The target was coenzyme PQQ synthesis protein D (PqqD) from Nocardia.

Target sequence: MTPKQLADISVALQPHAVCRRTTSGLTMLFDRAKGVMYELNESASAIVELLSTDPMPVGQIVDTLCAQFEAPSEEIAADVQVFVDDFLEAGMLKTS

Starting nanobody, numbered sequentially along its chain: QVQLQESGGGLVQAGDSLRLSCTTSGSLSDFKSVGWFRQAPGEEREFGASIFRAGVLAYADSVKGRFTISRDNAKNTVYLQMNSLKAEDTAVYYCAAKTRYSRLDPEKNEYWGQGTQVTVSS

Computed backbone of the complex, before any changes:
Amino acid sequence: MTPKQLADISVALQPHAVCRRTTSGLTMLFDRAKGVMYELNESASAIVELLSTDPMPVGQIVDTLCAQFEAPSEEIAADVQVFVDDFLEAGMLKTS
Amino acid sequence: QVQLQESGGGLVQAGDSLRLSCTTSGSLSDFKSVGWFRQAPGEEREFGASIFRAGVLAYADSVKGRFTISRDNAKNTVYLQMNSLKAEDTAVYYCAAKTRYSRLDPEKNEYWGQGTQVTVSS
């Protein structure tokens, strides 16, 4: 799947993926089904915060993060793609 | 072929700390994740902790708060700092790595070290 095709796909947190914001402002993501805790970095935390209420197209996630981070848009898009791929495989995200 | 070499295991007392190391034969950037599993005698291998290429850390509930996973990309090494060790942590600890690719052979997506024994006496 190309980056352009991925941009139109919407993703959402799975119902068993529970997020909680720490006092440092980063997010912990809990897999209630498998008993695994994920400590997210700054960009991953921002992604999960966007998904905490509603599904979102991957392209919209990228665009939103580009407004929040001072980094080349290509690097942001690559980071979002890696996160989405990893957490789809881990069963923490779903496509919608 | 990817090779993983664990070190740092040993015999310690409850409450002690140990630091395990896993050195990979290739760049850590070639893996989607590198982590640690453990297996006590007569039990199934269970997940301990993992670090993803993007820097996300994953921990099993049983070790969260006591174990810390980290990495040194320049040394192609992943570390597991184990604090406040308990007798129940006694196990063989295996380094495991998942690659980003194998379309023809799923078994080549996962590589395992030989394991290092951790024994915690009370």

All structures and binding changes described here were computed, not measured.

## Step 1: Y59R

For the binder in complex with the target, Y59R was predicted to reduce affinity. Tyr59, in the binder's CDR2, had formed a backbone hydrogen bond with target Met37 and rested against Glu39. Although arginine could in principle pair with that glutamate, the variant could not be placed reliably.

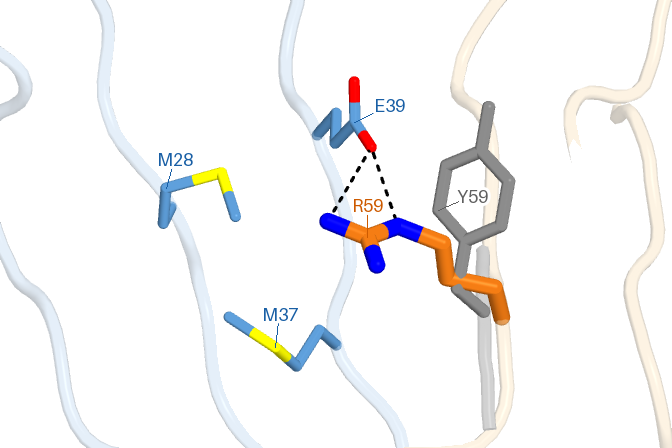
Y59R beside target Met28, Met37 and Glu39, with the old side chain gray, the new one orange and target residues blue. These views use one predicted model apiece and draw its polar contacts as dashes; the text goes by what most predictions agree on, which may be fewer bonds.

## Step 2: S102P

The predicted outcome of S102P for target engagement was an improvement. Neither residue at this CDR3 position kept a contact with the target, so the contacts offered no explanation, though proline may have stiffened the loop. The variant became the running best.

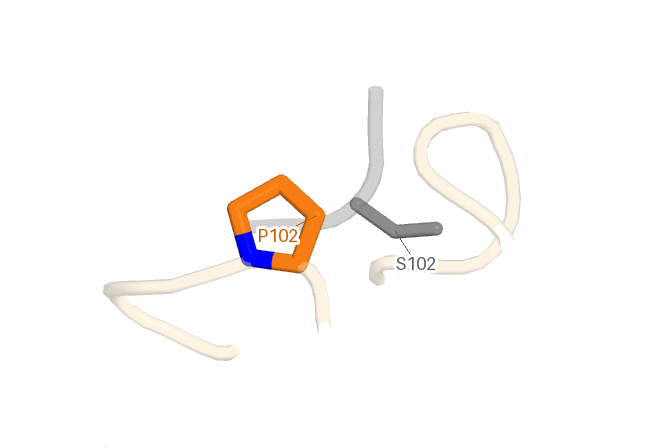
S102P, with no target residue near enough to draw.

## Step 3: F52Y and Y59G

The F52Y/Y59G variant was predicted to be a far weaker binder than the running best. Binder Phe52 had lain against target Tyr38 and Asp86, and binder Tyr59 against Met37 and Glu39. No dependable complex emerged, and either the added hydroxyl or the lost ring could have been responsible.

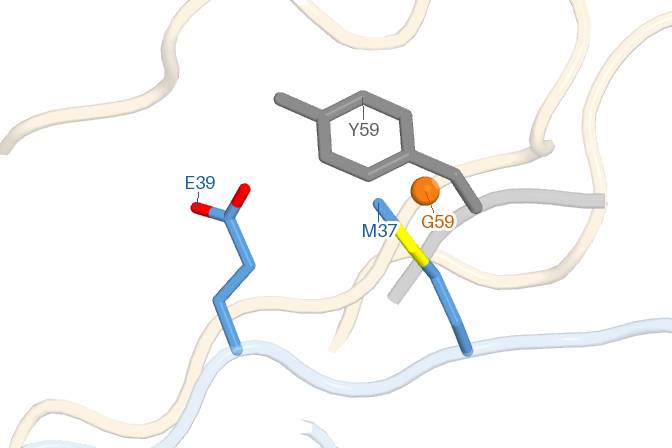
Y59G with target Met37 and Glu39.

## Step 4: L57G

L57G was a strongly affinity-reducing mutation in the model. Binder Leu57 had paired its backbone with that of target Glu39, whereas the variant's placement was uncertain. Glycine can form the same bond, so its flexibility or missing side chain may have destabilized the pairing.

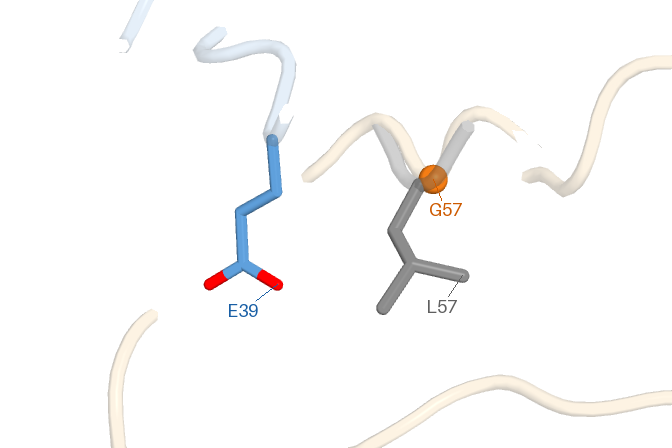
L57G with target Glu39.

## Step 5: N109H

The computed outcome of N109H for binding was a loss. This CDR3 position had no lasting contact with the target before or after, which left the result unexplained.

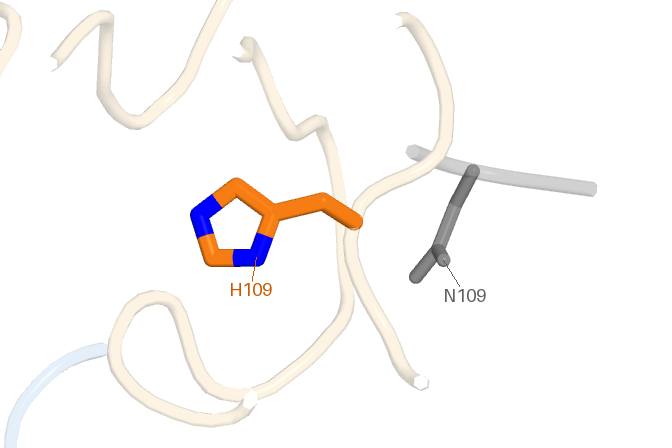
N109H, with the old binder overlaid on the new pose and no target residue close enough to show.

## Step 6: Y59N

The Y59N variant was expected to bind far more weakly than the running best. Binder Tyr59 had covered target Met37 and Glu39, and with asparagine no convincing arrangement was found. A short polar side chain probably could not replace the ring's broad surface.

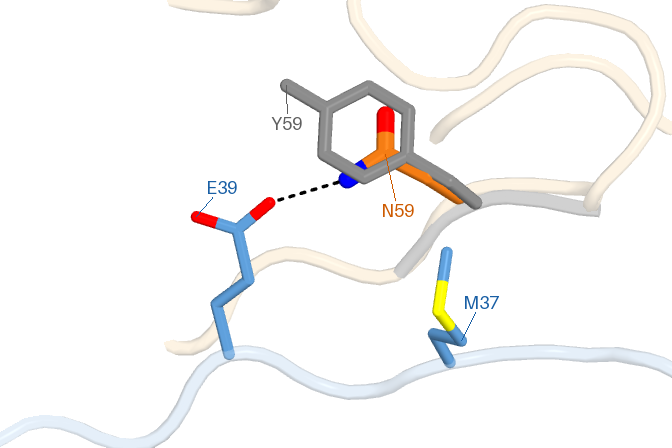
Y59N with target Met37 and Glu39.

## Step 7: V56D and Y59F

Together, V56D and Y59F were predicted to be roughly affinity-neutral, and neither was kept. Binder Val56 had touched target Tyr38, Leu40 and Phe87. Aspartate lost Tyr38 and gained hydrogen bonds to target Asn41, but sat near the like charge of target Asp86, so gains and costs may have cancelled. Binder Phe59 preserved the tyrosine's contacts, suggesting that the ring mattered more than the hydroxyl.

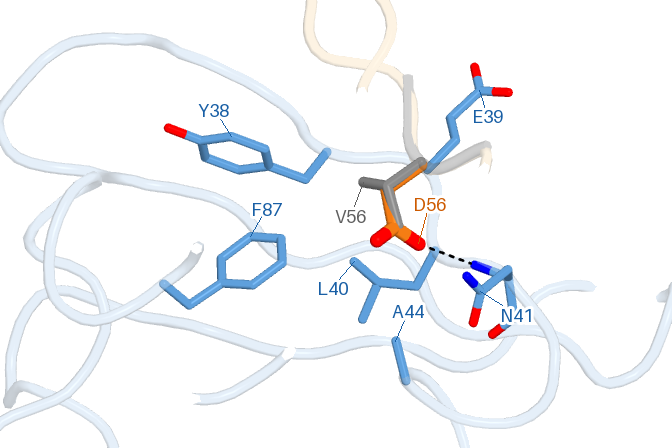
V56D among target Tyr38, Leu40, Asn41 and Phe87.

## Step 8: V56I

The modelled outcome of V56I for target engagement was a large improvement. Isoleucine retained valine's contacts with target Tyr38, Leu40 and Phe87 and also reached Phe83. Its extra carbon apparently filled more of the hydrophobic pocket between the target's strand and helix. V56I joined S102P in the running best.

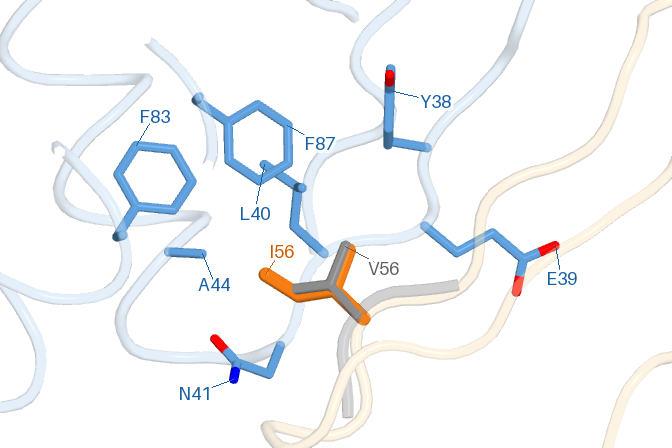
V56I among target Tyr38, Leu40, Phe83 and Phe87.

## Step 9: A58I and Y59F

The A58I/Y59F variant was computed to be a much weaker binder than the running best. Binder Ala58 had touched only target Tyr38, and isoleucine added Val36. Binder Phe59 kept the backbone bond to target Met37 and met Glu39. Elsewhere, binder Phe52 gained target Phe87, but binder Ile56 lost Phe83. Added bulk may have shifted CDR2, although the two mutations were not separated.

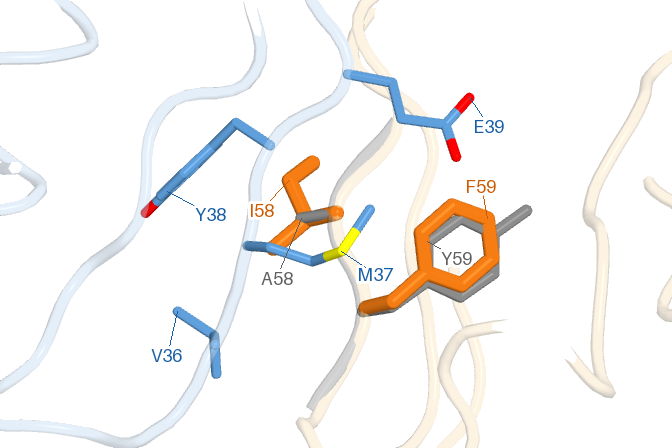
A58I and Y59F along target Val36, Met37, Tyr38 and Glu39.

## Step 10: A58V

In the predicted complex, A58V was about affinity-neutral, and alanine stayed. Valine reached target Val36 as well as Tyr38, while binder Phe52 traded target Asp86 for Phe87 and binder Ile56 lost Phe83. The new packing seemed only to offset what was given up.

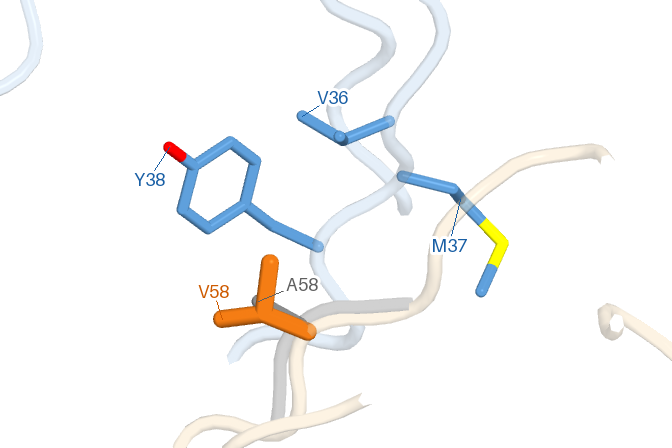
A58V with target Val36, Met37 and Tyr38.

## Step 11: A58Y and K98N

The expected outcome of A58Y with K98N was a large loss of binding. Binder Ala58 had sat against target Tyr38, while binder Lys98 had only grazed target Glu89. The variant had no trustworthy pose. Crowding by the new tyrosine was plausible, but K98N could have contributed.

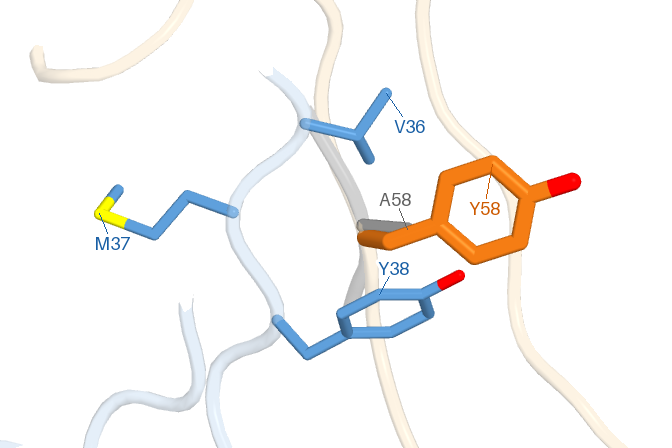
A58Y with target Val36, Met37 and Tyr38.

## Step 12: A58M

The A58M variant was modelled as a weaker binder than the running best. Methionine kept alanine's contact with target Tyr38 and added Val36, so the contacts alone did not explain the loss. Fitting a long, flexible side chain against the strand may have cost more than it returned.

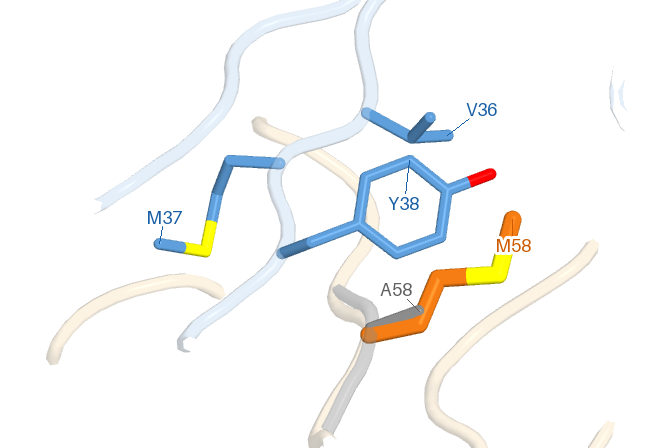
A58M with target Val36, Met37 and Tyr38.

## Step 13: I56L

I56L was predicted to be a sharply affinity-reducing mutation. Binder Ile56 had nestled among target Tyr38, Leu40, Phe83 and Phe87, but leucine gave no well-defined complex. Because the two are alike in size and hydrophobicity, the pocket probably depended on where the side chain branched.

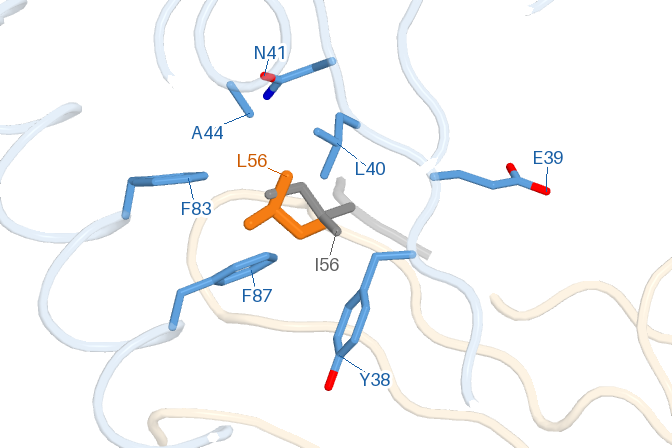
I56L among target Tyr38, Leu40, Phe83 and Phe87.

## Step 14: A54V and L57R

The computed outcome of A54V with L57R was essentially no change in binding, and the pair was not retained. Both positions kept their backbone hydrogen bonds, to target Asn41 and Glu39 respectively. Arginine replaced leucine's packing against Glu39 with a salt bridge, and binder Tyr59 also met that glutamate. The cost of stripping water from the charges may have offset their attraction.

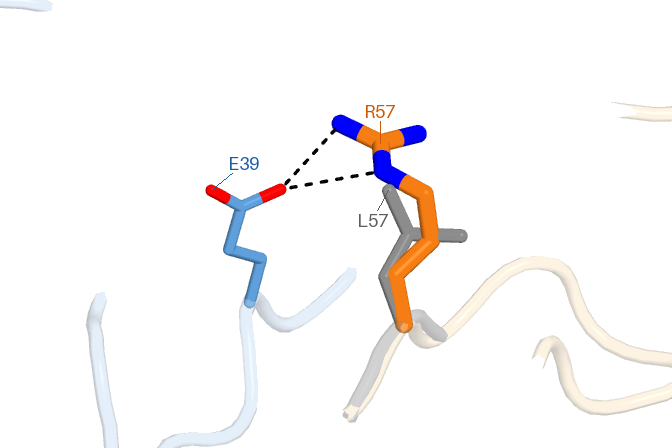
L57R with target Glu39.

## Step 15: F52S and N109Y

The F52S/N109Y variant was predicted to bind far more weakly than the running best. Serine gave up the phenylalanine's contacts with target Tyr38 and Asp86, and binder Ile56 slipped away from target Phe83. Binder position 109 still made no stable contact. The missing ring was the likelier cause, though it was not tested alone.

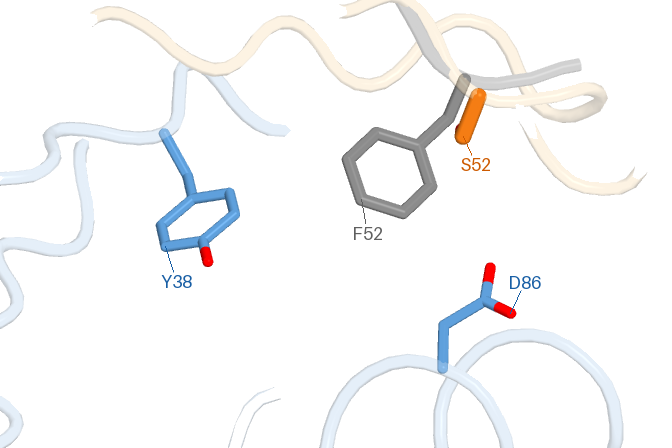
F52S with target Tyr38 and Asp86.

## Step 16: F52L and I56P

In combination, F52L and I56P greatly reduced the modelled affinity. Binder Leu52 touched target Phe87 instead of Tyr38 and Asp86, while binder Pro56 held Leu40 and Phe87 but lost Tyr38 and Phe83. Binder Arg53 gained target Val82, and packing against target Glu39 passed from binder Leu57 to Tyr59. Both mutated positions had let go of target Tyr38, which may have driven the loss.

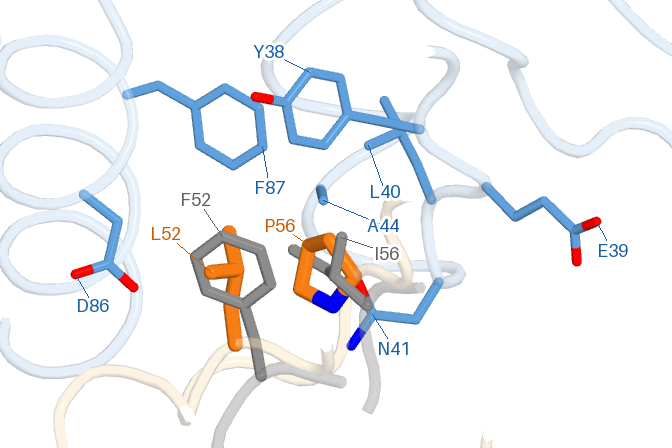
F52L and I56P near target Tyr38, Leu40, Asp86 and Phe87.

## Step 17: A58L and N109Y

The predicted outcome of A58L with N109Y for target engagement was a large loss. Binder Ala58 had rested on target Tyr38, and binder Asn109 had lacked a steady partner. The variant could not be positioned with confidence. Leucine may have been too bulky, but a cost from N109Y could not be excluded.

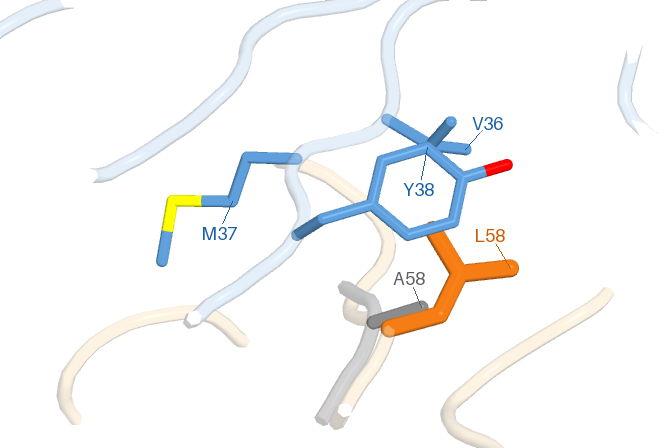
A58L with target Val36, Met37 and Tyr38.

## Step 18: L57K and Y101R

The L57K/Y101R variant was predicted to be a stronger binder than the running best, and replaced it. Binder Lys57 kept the backbone bond to target Glu39 but lost leucine's packing there, and binder position 101 had no persistent contact in either form. Binder Lys32 gained a contact with target Asp86, as did binder Tyr59 with Glu39. Extra positive charge may have suited this acidic surface, but neither mutation could be credited alone.

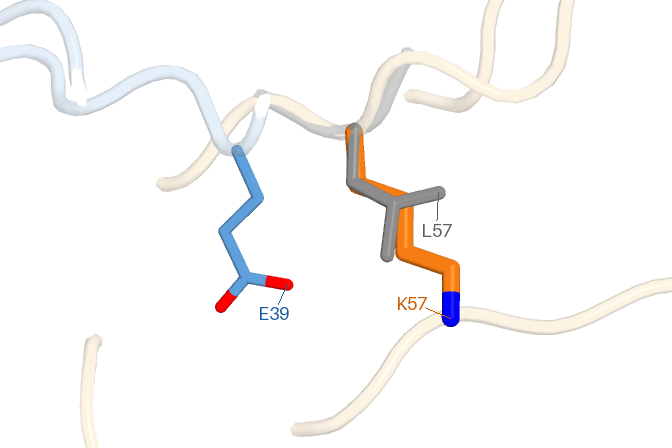
L57K with target Glu39.

## What the predictions favored

The best design carried V56I, L57K, Y101R and S102P. Its interface was modelled with confidence, and it was predicted to bind far better than the starting nanobody.

Final sequence: QVQLQESGGGLVQAGDSLRLSCTTSGSLSDFKSVGWFRQAPGEEREFGASIFRAGIKAYADSVKGRFTISRDNAKNTVYLQMNSLKAEDTAVYYCAAKTRRPRLDPEKNEYWGQGTQVTVSS

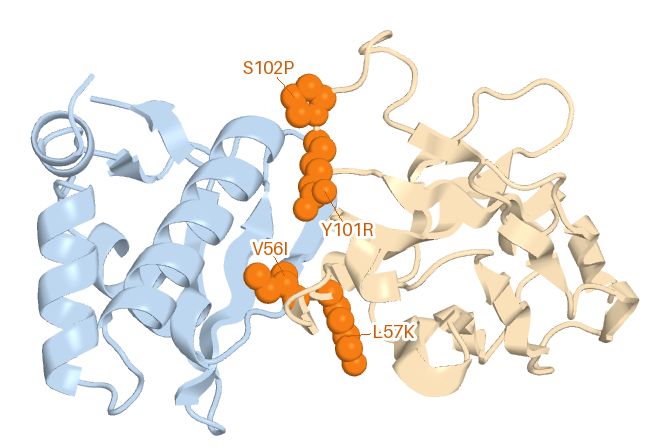
The whole final complex, with the target pale blue, the binder pale orange and side chains that differ from the start as orange spheres.

The predictions favored a binder that ran along the target's strand, with backbone hydrogen bonds from binder positions 54, 57, 59 and 61 to target Asn41, Glu39, Met37 and Gly35 respectively. Binder Phe47 and Lys64 flanked this pairing at target Val36 and Met37. On the target's helix, Glu89 and Asp86 formed salt bridges with binder Lys32 and Arg100.

The clearest side-chain preference was isoleucine at binder position 56, which finally lay among target Tyr38, Leu40, Ala44, Phe83 and Phe87. The predictions also favored phenylalanine at binder position 52, alanine or valine at 58, an aromatic ring at 59, proline at 102, and lysine at 57 together with arginine at 101. They argued against leucine at 56, glycine at 57, arginine or asparagine at 59 and histidine at 109. Replacing Phe52 or exceeding valine's size at 58 also fared poorly, although most of that evidence came from paired mutations.